Student: An arginine projects from a loop of the transcriptional regulator MraZ, near a patch of leucines and phenylalanines. How does a nanobody meet that site?

The target sequence is MFRGEHHYSLDDKGRVVLPSKFRRALGDTVVVTRGLDECVAVYAPAEWAKNEKKLRALPVSRRDFARFMLSSAEDIELDKQGRVSIPQHLREYAKIDREAVVVGMGNRLEIWGLANWKRYIAEVQAKAPALASELEDLSI

The starting nanobody is EVQLVESGGGLVQPGRSLTLSCAASGFTISRYFMGWYRQAPGKQRELVAAIYFSYKDYADSVKGRFTISRDNAKNSIYLQMNSLRPEDTALYYCAAYRGFDEEDYWGQGTQVTVSS

Computed backbone of the complex, before any changes:
């Protein structure tokens, strides 16, 4: 299970280190793809296989979502330092430049550009009073 | 309450242009997959165009003629339809969803008729 956020810089080759505590669960090869909300999603291969099966089973009305996810997916071997080389088209989609935030999301990691992460968090915080009112019955 | 309201349909001559609009209320579209679908009489509903952040997708039959766009400030999407053909005649629907198992929101549709 992946949890927490970690701030890193990309190197000149578009590589970012993944937190060492996640590497056991990820293994030596990961799948990277477009993530929701303009980020890069990172999966262990077994977890990606589950998502790929679900994507292939989607109805014709969700073909755009399936194409959005599948067309961007790539297998990437981590280097000996545990870095992932983020493909340029994914860095462009996620607007990742020099600074990144690696976020644990339970079954996957997400890699965000710092500006996108700050904007997303600001949006969540702006909605927090309304969300707190709606969530009172959930005992959180 | 969630609503999607399409507008801009009508009767036009072949080769002309129309712009469809879809205004959303009850939710913010910025983080939703938004799309235009159409259904002609006797045919299945088909995806025409979709937009999600910078990602756009089009049916092959409309590529180069139709353009989807989004205005987050107006909470709306648009479909610019150029070089219209009689086979583009259909009821056009706006739809929104977020992911795998999210429920879709649908509008009531706006009619586009292309004939001389």
């Amino acid at each position: 299970m992946f949890r927490g956020e970690h701030h890193y810089s990309l190197d000149d080759k578009g590589r970012v280190v993944l937190p060492s505590k996640f590497r056991r669960a990820l293994g030596d090869t990961v799948v990277v793809t477009r993530g929701l909300d303009e980020c890069v999603a990172v999966y262990a291969p077994a977890e990606w296989a589950k998502n790929e099966k679900k994507l292939r089973a989607l109805p014709v009305s969700r073909r755009d979502f399936a194409r959005f996810m599948l067309s961007s997916a790539e297998d990437i071997e981590l280097d000996k330092q545990g870095r992932v080389s983020i493909p340029q088209h994914l860095r462009e989609y996620a607007k990742i430049d020099r600074e990144a935030v690696v976020v644990g999301m339970g079954n996957r990691l997400e890699i965000w550009g710092l500006a996108n992460w700050k904007r997303y968090i600001a949006e969540v915080q702006a909605k927090a009073p309304a969300l707190a009112s709606e969530l009172e019955d959930l005992s959180i | 309450e969630v609503q999607l309201v399409e507008s801009g349909g009508g009767l036009v001559q072949p080769g002309r242009s129309l712009t469809l609009s879809c205004a959303a209320s009850g939710f913010t579209i910025s983080r939703y997959f938004m799309g235009w679908y159409r259904q002609a009489p006797g045919k299945q509903r088909e995806l025409v165009a979709a937009i999600y952040f910078s990602y756009k997708d089009y049916a092959d039959s409309v590529k180069g003629r139709f353009t989807i766009s989004r205005d987050n400030a107006k909470n709306s999407i648009y479909l610019q339809m150029n070089s219209l053909r009689p086979e583009d005649t259909a009821l056009y629907y706006c739809a929104a969803y977020r992911g795998f198992d999210e429920e879709d929101y649908w509008g009531q549709g706006t009619q586009v008729t292309v004939s001389s």

Tutor: That is target Arg62, engaged by the binder's CDR3, while binder Phe33 rests on target Leu36, Phe65 and Phe68. Numbering is sequential along each chain, not an antibody scheme. Every structure and binding effect we discuss is computed, not measured. Each design is compared with the best so far, the reference, and only improvements carry forward.

Student: What happens on changing binder tyrosine 55 to histidine, in CDR2?

Tutor: Predicted affinity is lower. Tyrosine lies against target Arg34 and Phe68, whereas the smaller histidine keeps only Phe68. Binder Phe33 and Tyr52 also lose their packing against target Leu36.

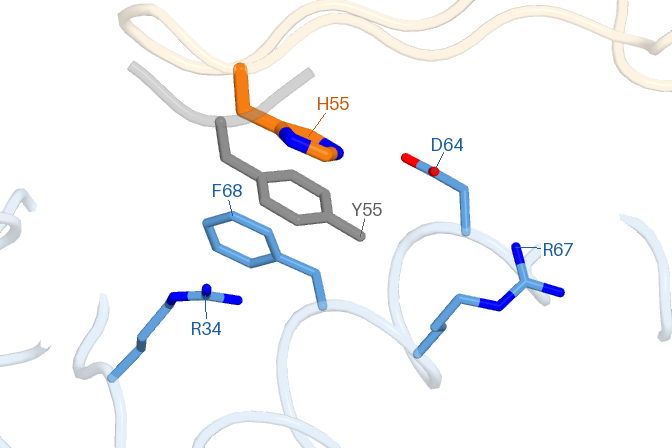
Tyrosine 55 to histidine, with the old side chain gray, the new one orange, and target Arg34, Asp64, Arg67 and Phe68 blue. Throughout, dashed lines are the polar contacts of just the one model drawn; the discussion ignores those that don't recur across predictions.

Student: And serine 54 to arginine with aspartate 57 to glycine, both in CDR2?

Tutor: The pair underperforms in silico. The arginine gains a salt bridge to target Glu38 but sits near the like charge of target Lys95, and glycine gives up the salt bridge to target Arg67. Neither substitution can be blamed alone.

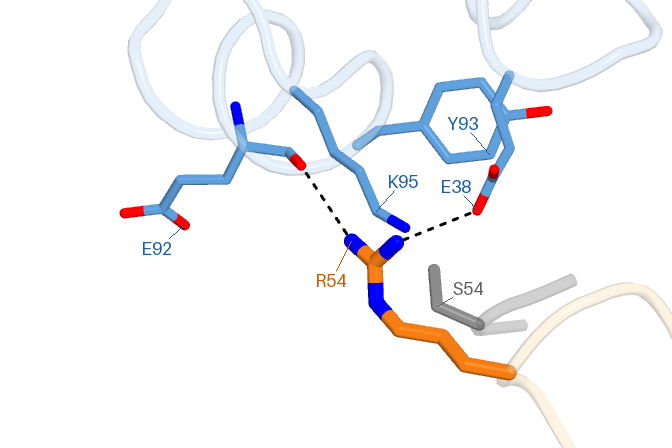
Serine 54 to arginine, beside target Glu38, Glu92, Tyr93 and Lys95.

Student: What about tyrosine 55 to glutamate?

Tutor: It is far less likely to bind, by the model. No reliable arrangement of the complex emerges, so I can only infer that a charged carboxylate is a poor replacement for a ring against target Phe68.

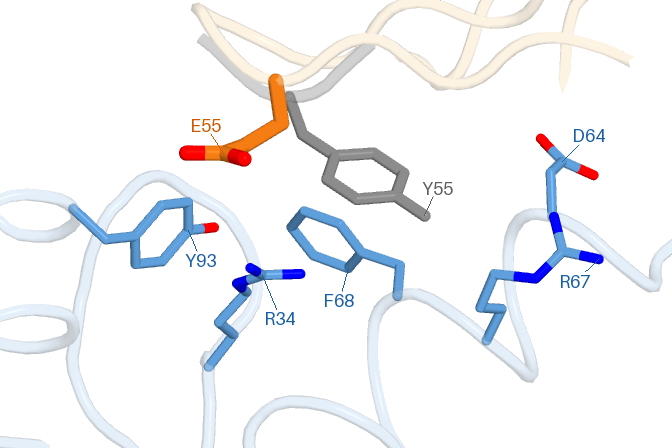
Tyrosine 55 to glutamate, near target Arg34 and Phe68.

Student: Phenylalanine 53 to histidine in CDR2, with glycine 99 to glutamate in CDR3?

Tutor: This is expected to be a much weaker binder. In the reference, Phe53 touches target Asp37 and Glu38, and the Gly99 backbone hydrogen-bonds to target Arg62. The variant cannot be placed with confidence, leaving the cause open.

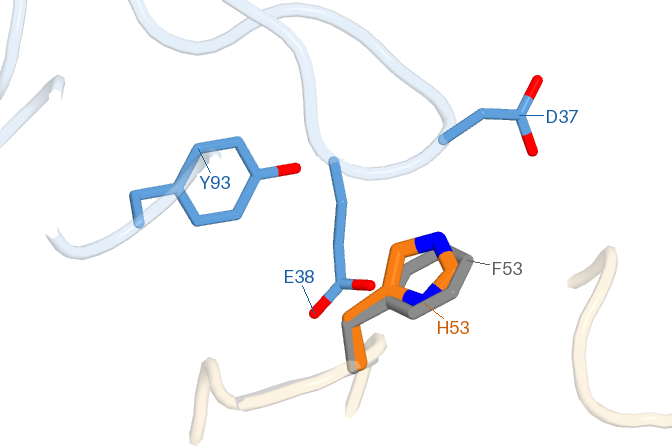
Phenylalanine 53 to histidine, laid onto the reference pose by target Asp37, Glu38 and Tyr93.

Student: How does tyrosine 52 to isoleucine fare, in CDR2?

Tutor: It is predicted to be harmful. Isoleucine still touches target Phe68, but lacks tyrosine's packing on Leu36 and hydrogen bond to the Asp37 backbone. That target loop may prefer a polar ring here.

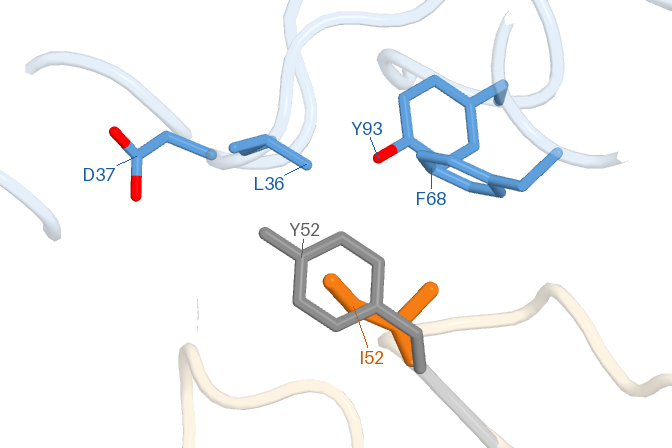
Tyrosine 52 to isoleucine, with target Leu36, Asp37 and Phe68.

Student: And glutamate 102 to glutamine, in CDR3?

Tutor: That is predicted to be harmless, with no gain. Both residues hydrogen-bond to target Arg62 through their backbone, which may be why the charge matters little.

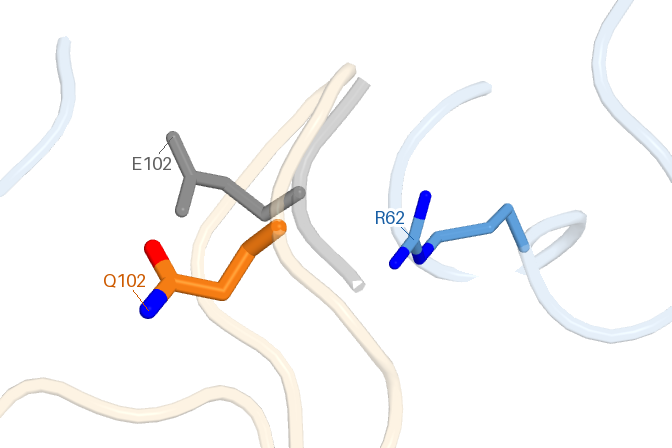
Glutamate 102 to glutamine, next to target Arg62.

Student: What of arginine 31 to lysine, in CDR1, together with tyrosine 55 to glutamate?

Tutor: Predicted affinity is far lower, and there is no dependable structure to inspect. In the reference, Arg31 forms salt bridges with target Asp37 and Glu123. Since glutamate 55 alone already does very poorly, this says little about lysine.

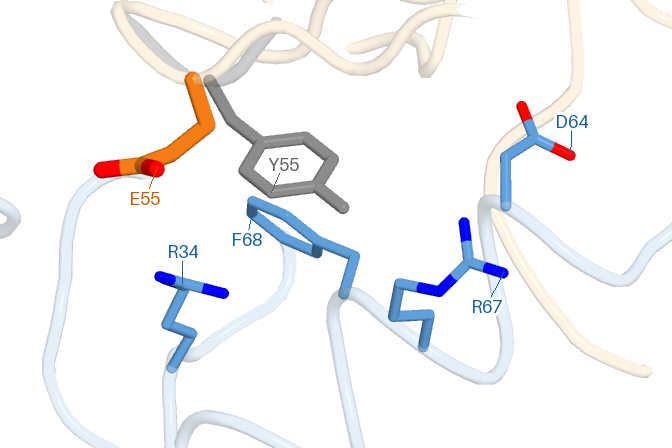
Tyrosine 55 to glutamate, among target Arg34, Asp64, Arg67 and Phe68.

Student: What about tyrosine 52 to histidine?

Tutor: This design outperforms the reference in silico and takes its place. Histidine keeps the contact with target Phe68 and hydrogen-bonds to the backbone of target Leu36 instead of Asp37. A compact polar ring seems to suit this loop, offering a bond that isoleucine's side chain cannot.

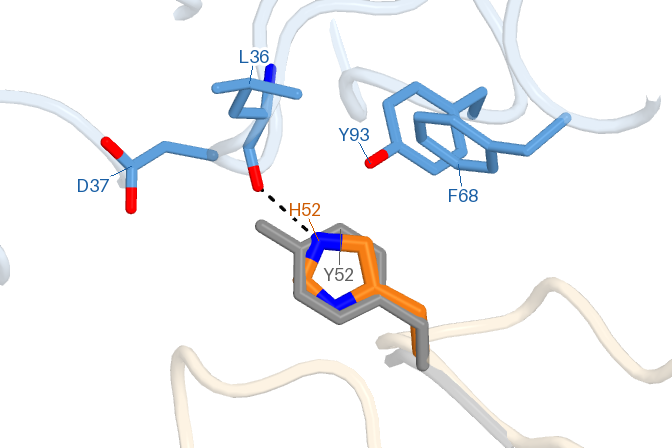
Tyrosine 52 to histidine, beside target Leu36, Asp37 and Phe68.

Student: With His52 in place, what does tyrosine 55 to tryptophan do?

Tutor: Predicted affinity is about the same, so tyrosine stays. The larger ring keeps target Arg34 and Phe68 and adds Asp64, but binder Arg98 loses its salt bridge to target Asp37. The gains and losses may cancel.

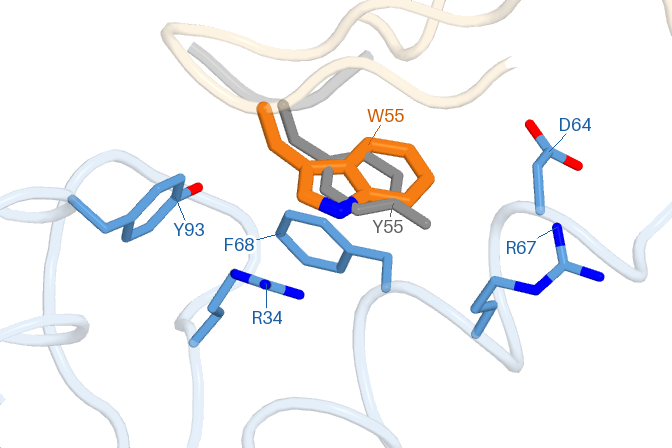
Tyrosine 55 to tryptophan, with target Arg34, Asp64 and Phe68.

Student: And tyrosine 55 to leucine?

Tutor: That is expected to be a weaker binder. Leucine retains target Arg34 and Phe68 and even reaches Tyr93, so the contacts do not explain the drop.

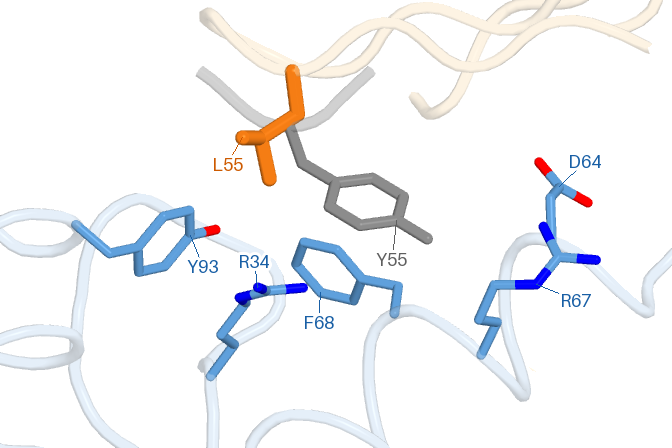
Tyrosine 55 to leucine, near target Arg34, Phe68 and Tyr93.

Student: In CDR3, how about tyrosine 97 to aspartate?

Tutor: It is predicted to be very harmful. Tyrosine lies against target Arg62 and Phe65 and hydrogen-bonds to Asp64. Aspartate keeps Phe65 and forms a salt bridge with Arg62, but the Asp64 bond goes. A charge pair apparently cannot replace the ring and its hydroxyl.

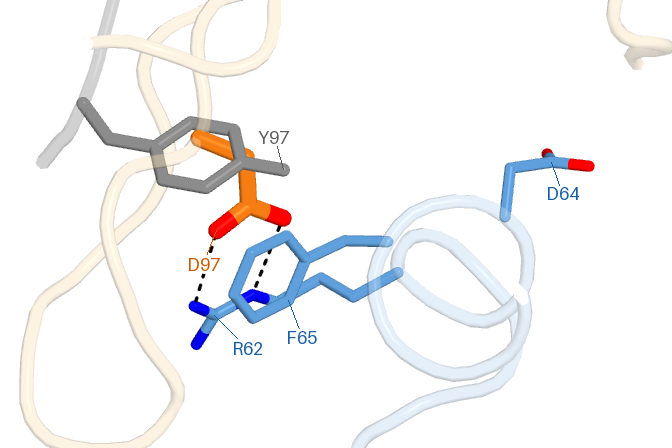
Tyrosine 97 to aspartate, among target Arg62, Asp64 and Phe65.

Student: Arginine 31 to histidine?

Tutor: The design is less likely to bind, by the model. Arginine pairs with target Asp37 and Glu123 and leans on Tyr120, while histidine makes only a hydrogen bond to Asp37. It probably lacks the reach and charge to serve both acids.

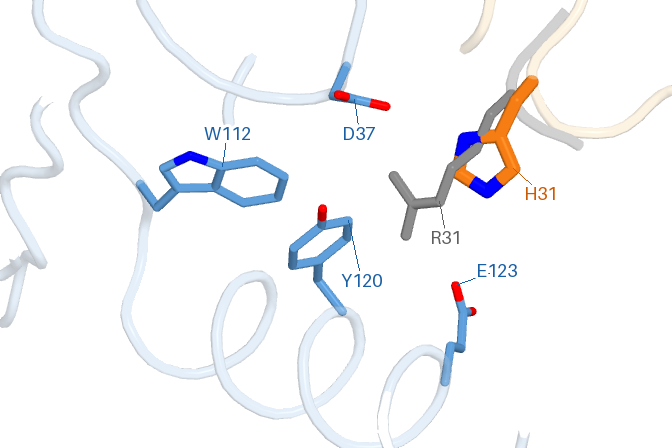
Arginine 31 to histidine, with target Asp37, Tyr120 and Glu123.

Student: What about tyrosine 55 to phenylalanine?

Tutor: Predicted affinity is higher, and Phe55 joins His52 in the reference. The ring keeps target Arg34 and Phe68 and adds Asp64 and Arg67, while binder Asp57 gains a salt bridge to target Arg63. Given the other variants here, I infer that this spot prefers a flat, nonpolar ring of moderate size.

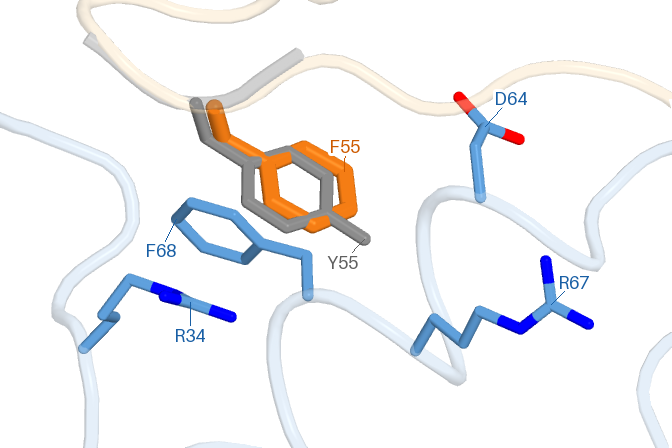
Tyrosine 55 to phenylalanine, among target Arg34, Asp64, Arg67 and Phe68.

Student: And phenylalanine 100 to methionine, in CDR3?

Tutor: It performs about equally in silico, so the reference stands. Both side chains touch target Lys54, Leu55, Leu58 and Phe65, suggesting that this helical surface needs hydrophobic bulk more than a ring.

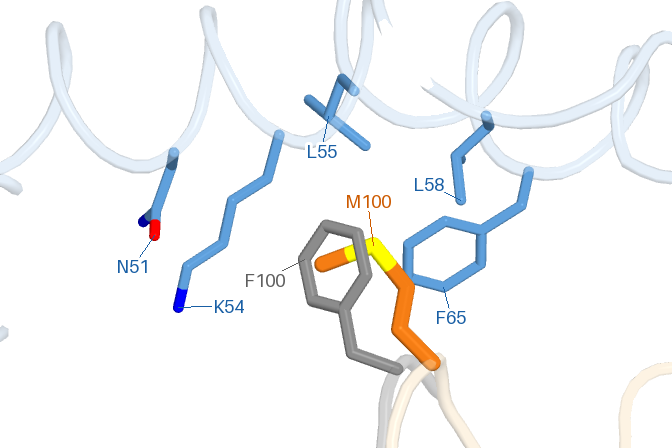
Phenylalanine 100 to methionine, beside target Lys54, Leu55, Leu58 and Phe65.

Student: Arginine 31 to asparagine, combined with phenylalanine 100 to valine?

Tutor: Together they are predicted to be harmful. Asparagine only grazes target Asp37, with the salt bridges gone, and the short valine no longer reaches target Lys54 or Leu55. Either loss could matter.

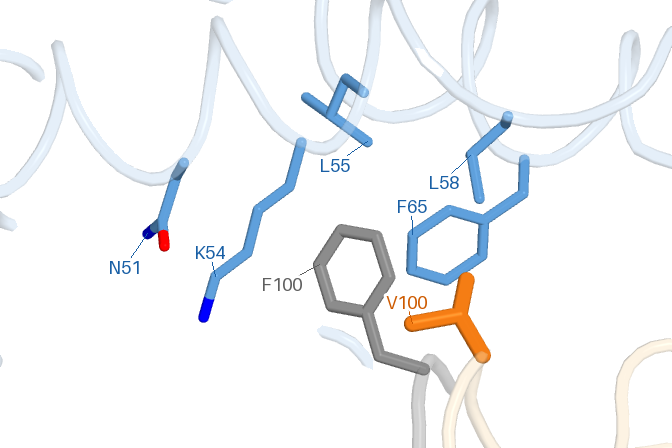
Phenylalanine 100 to valine, near target Lys54, Leu55, Leu58 and Phe65.

Student: What of glutamate 102 to proline with glutamate 103 to arginine, in CDR3?

Tutor: This is expected to be a stronger binder, and both substitutions enter the reference. Neither glutamate holds a steady target contact in the preceding reference, whereas both new residues hydrogen-bond to target Arg62 through their backbones. Proline may stiffen the loop in a useful shape, but the two contributions cannot be separated.

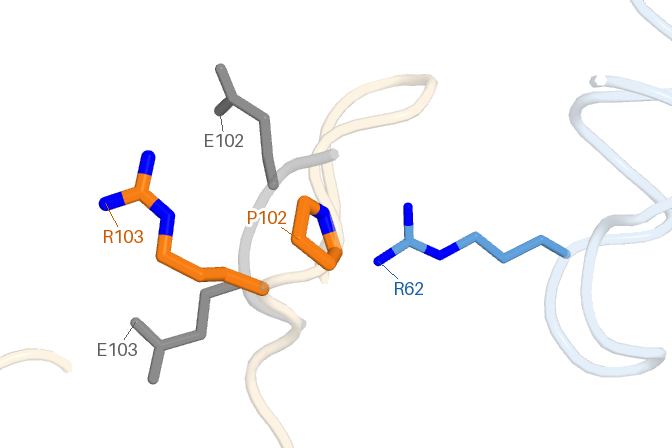
Glutamate 102 to proline and glutamate 103 to arginine at target Arg62, with the old binder laid onto the new pose.

Student: How does aspartate 57 to methionine fare?

Tutor: Predicted affinity is essentially unchanged, and aspartate stays. Methionine trades the salt bridge with target Arg67 for packing along Arg63, Asp64 and Arg67, apparently an even exchange.

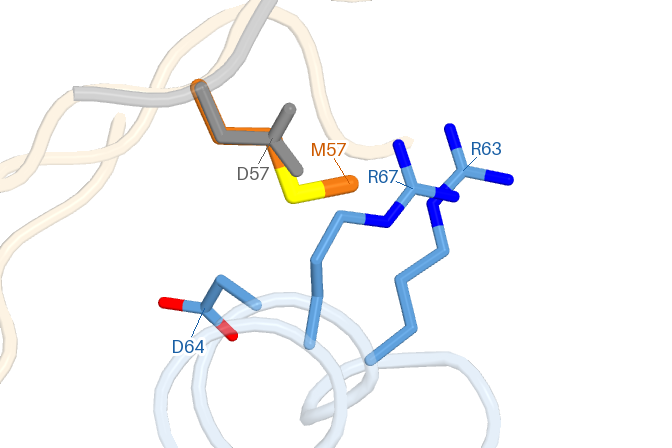
Aspartate 57 to methionine, with target Arg63, Asp64 and Arg67.

Student: And glycine 99 to phenylalanine?

Tutor: It underperforms by a wide margin in silico. The ring reaches target Phe65, but the backbone hydrogen bond to target Arg62 disappears, and framework Tyr37 of the binder loses its hold on target Ser61. The loop probably depends on glycine's small size or backbone freedom.

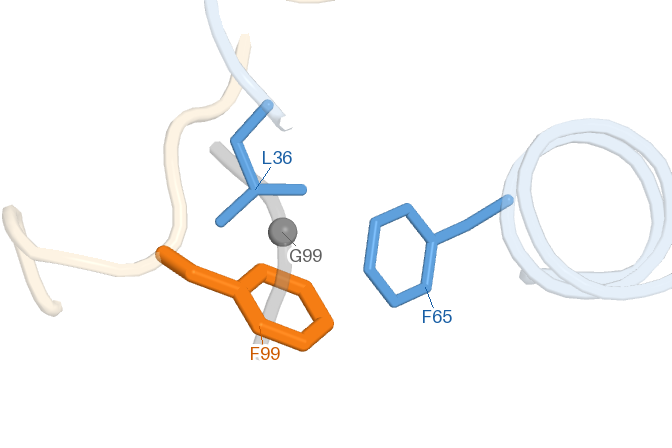
Glycine 99 to phenylalanine, near target Leu36 and Phe65.

Student: Which design ranks highest overall?

Tutor: The one carrying His52, Phe55, Pro102 and Arg103. Its predicted affinity is far higher than the starting design's, and its interface is modelled with confidence.

Its sequence is EVQLVESGGGLVQPGRSLTLSCAASGFTISRYFMGWYRQAPGKQRELVAAIHFSFKDYADSVKGRFTISRDNAKNSIYLQMNSLRPEDTALYYCAAYRGFDPRDYWGQGTQVTVSS

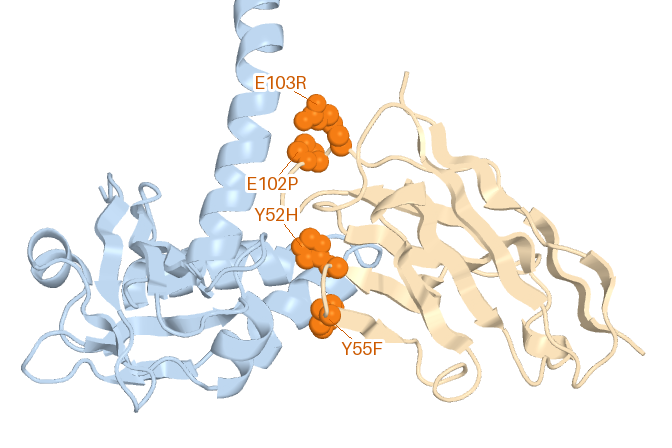
The whole final complex, with the target pale blue, the binder pale orange, and side chains that differ from the start as orange spheres.

Student: So what does this target want from a binder?

Tutor: The predictions favor a CDR3 that surrounds target Arg62 with backbone hydrogen bonds, keeping glycine at 99 and taking Pro102 and Arg103 as a pair. Against the target's helices, they favor tyrosine at 97 and a large hydrophobic residue, phenylalanine or methionine, at 100.

Around target Phe68, alongside binder Phe33, they favor a hydrogen-bonding histidine at 52 and a plain aromatic ring at 55. Arginine at 31 suits target Asp37 and Glu123, and position 57 can meet target Arg67 by charge or by packing.

They argue against glutamate, histidine or leucine at 55, isoleucine at 52, histidine at 31, aspartate at 97 and bulk at 99. Even beside the target's arginines, swapping tyrosine 55 or 97 for an acid is predicted to be very harmful.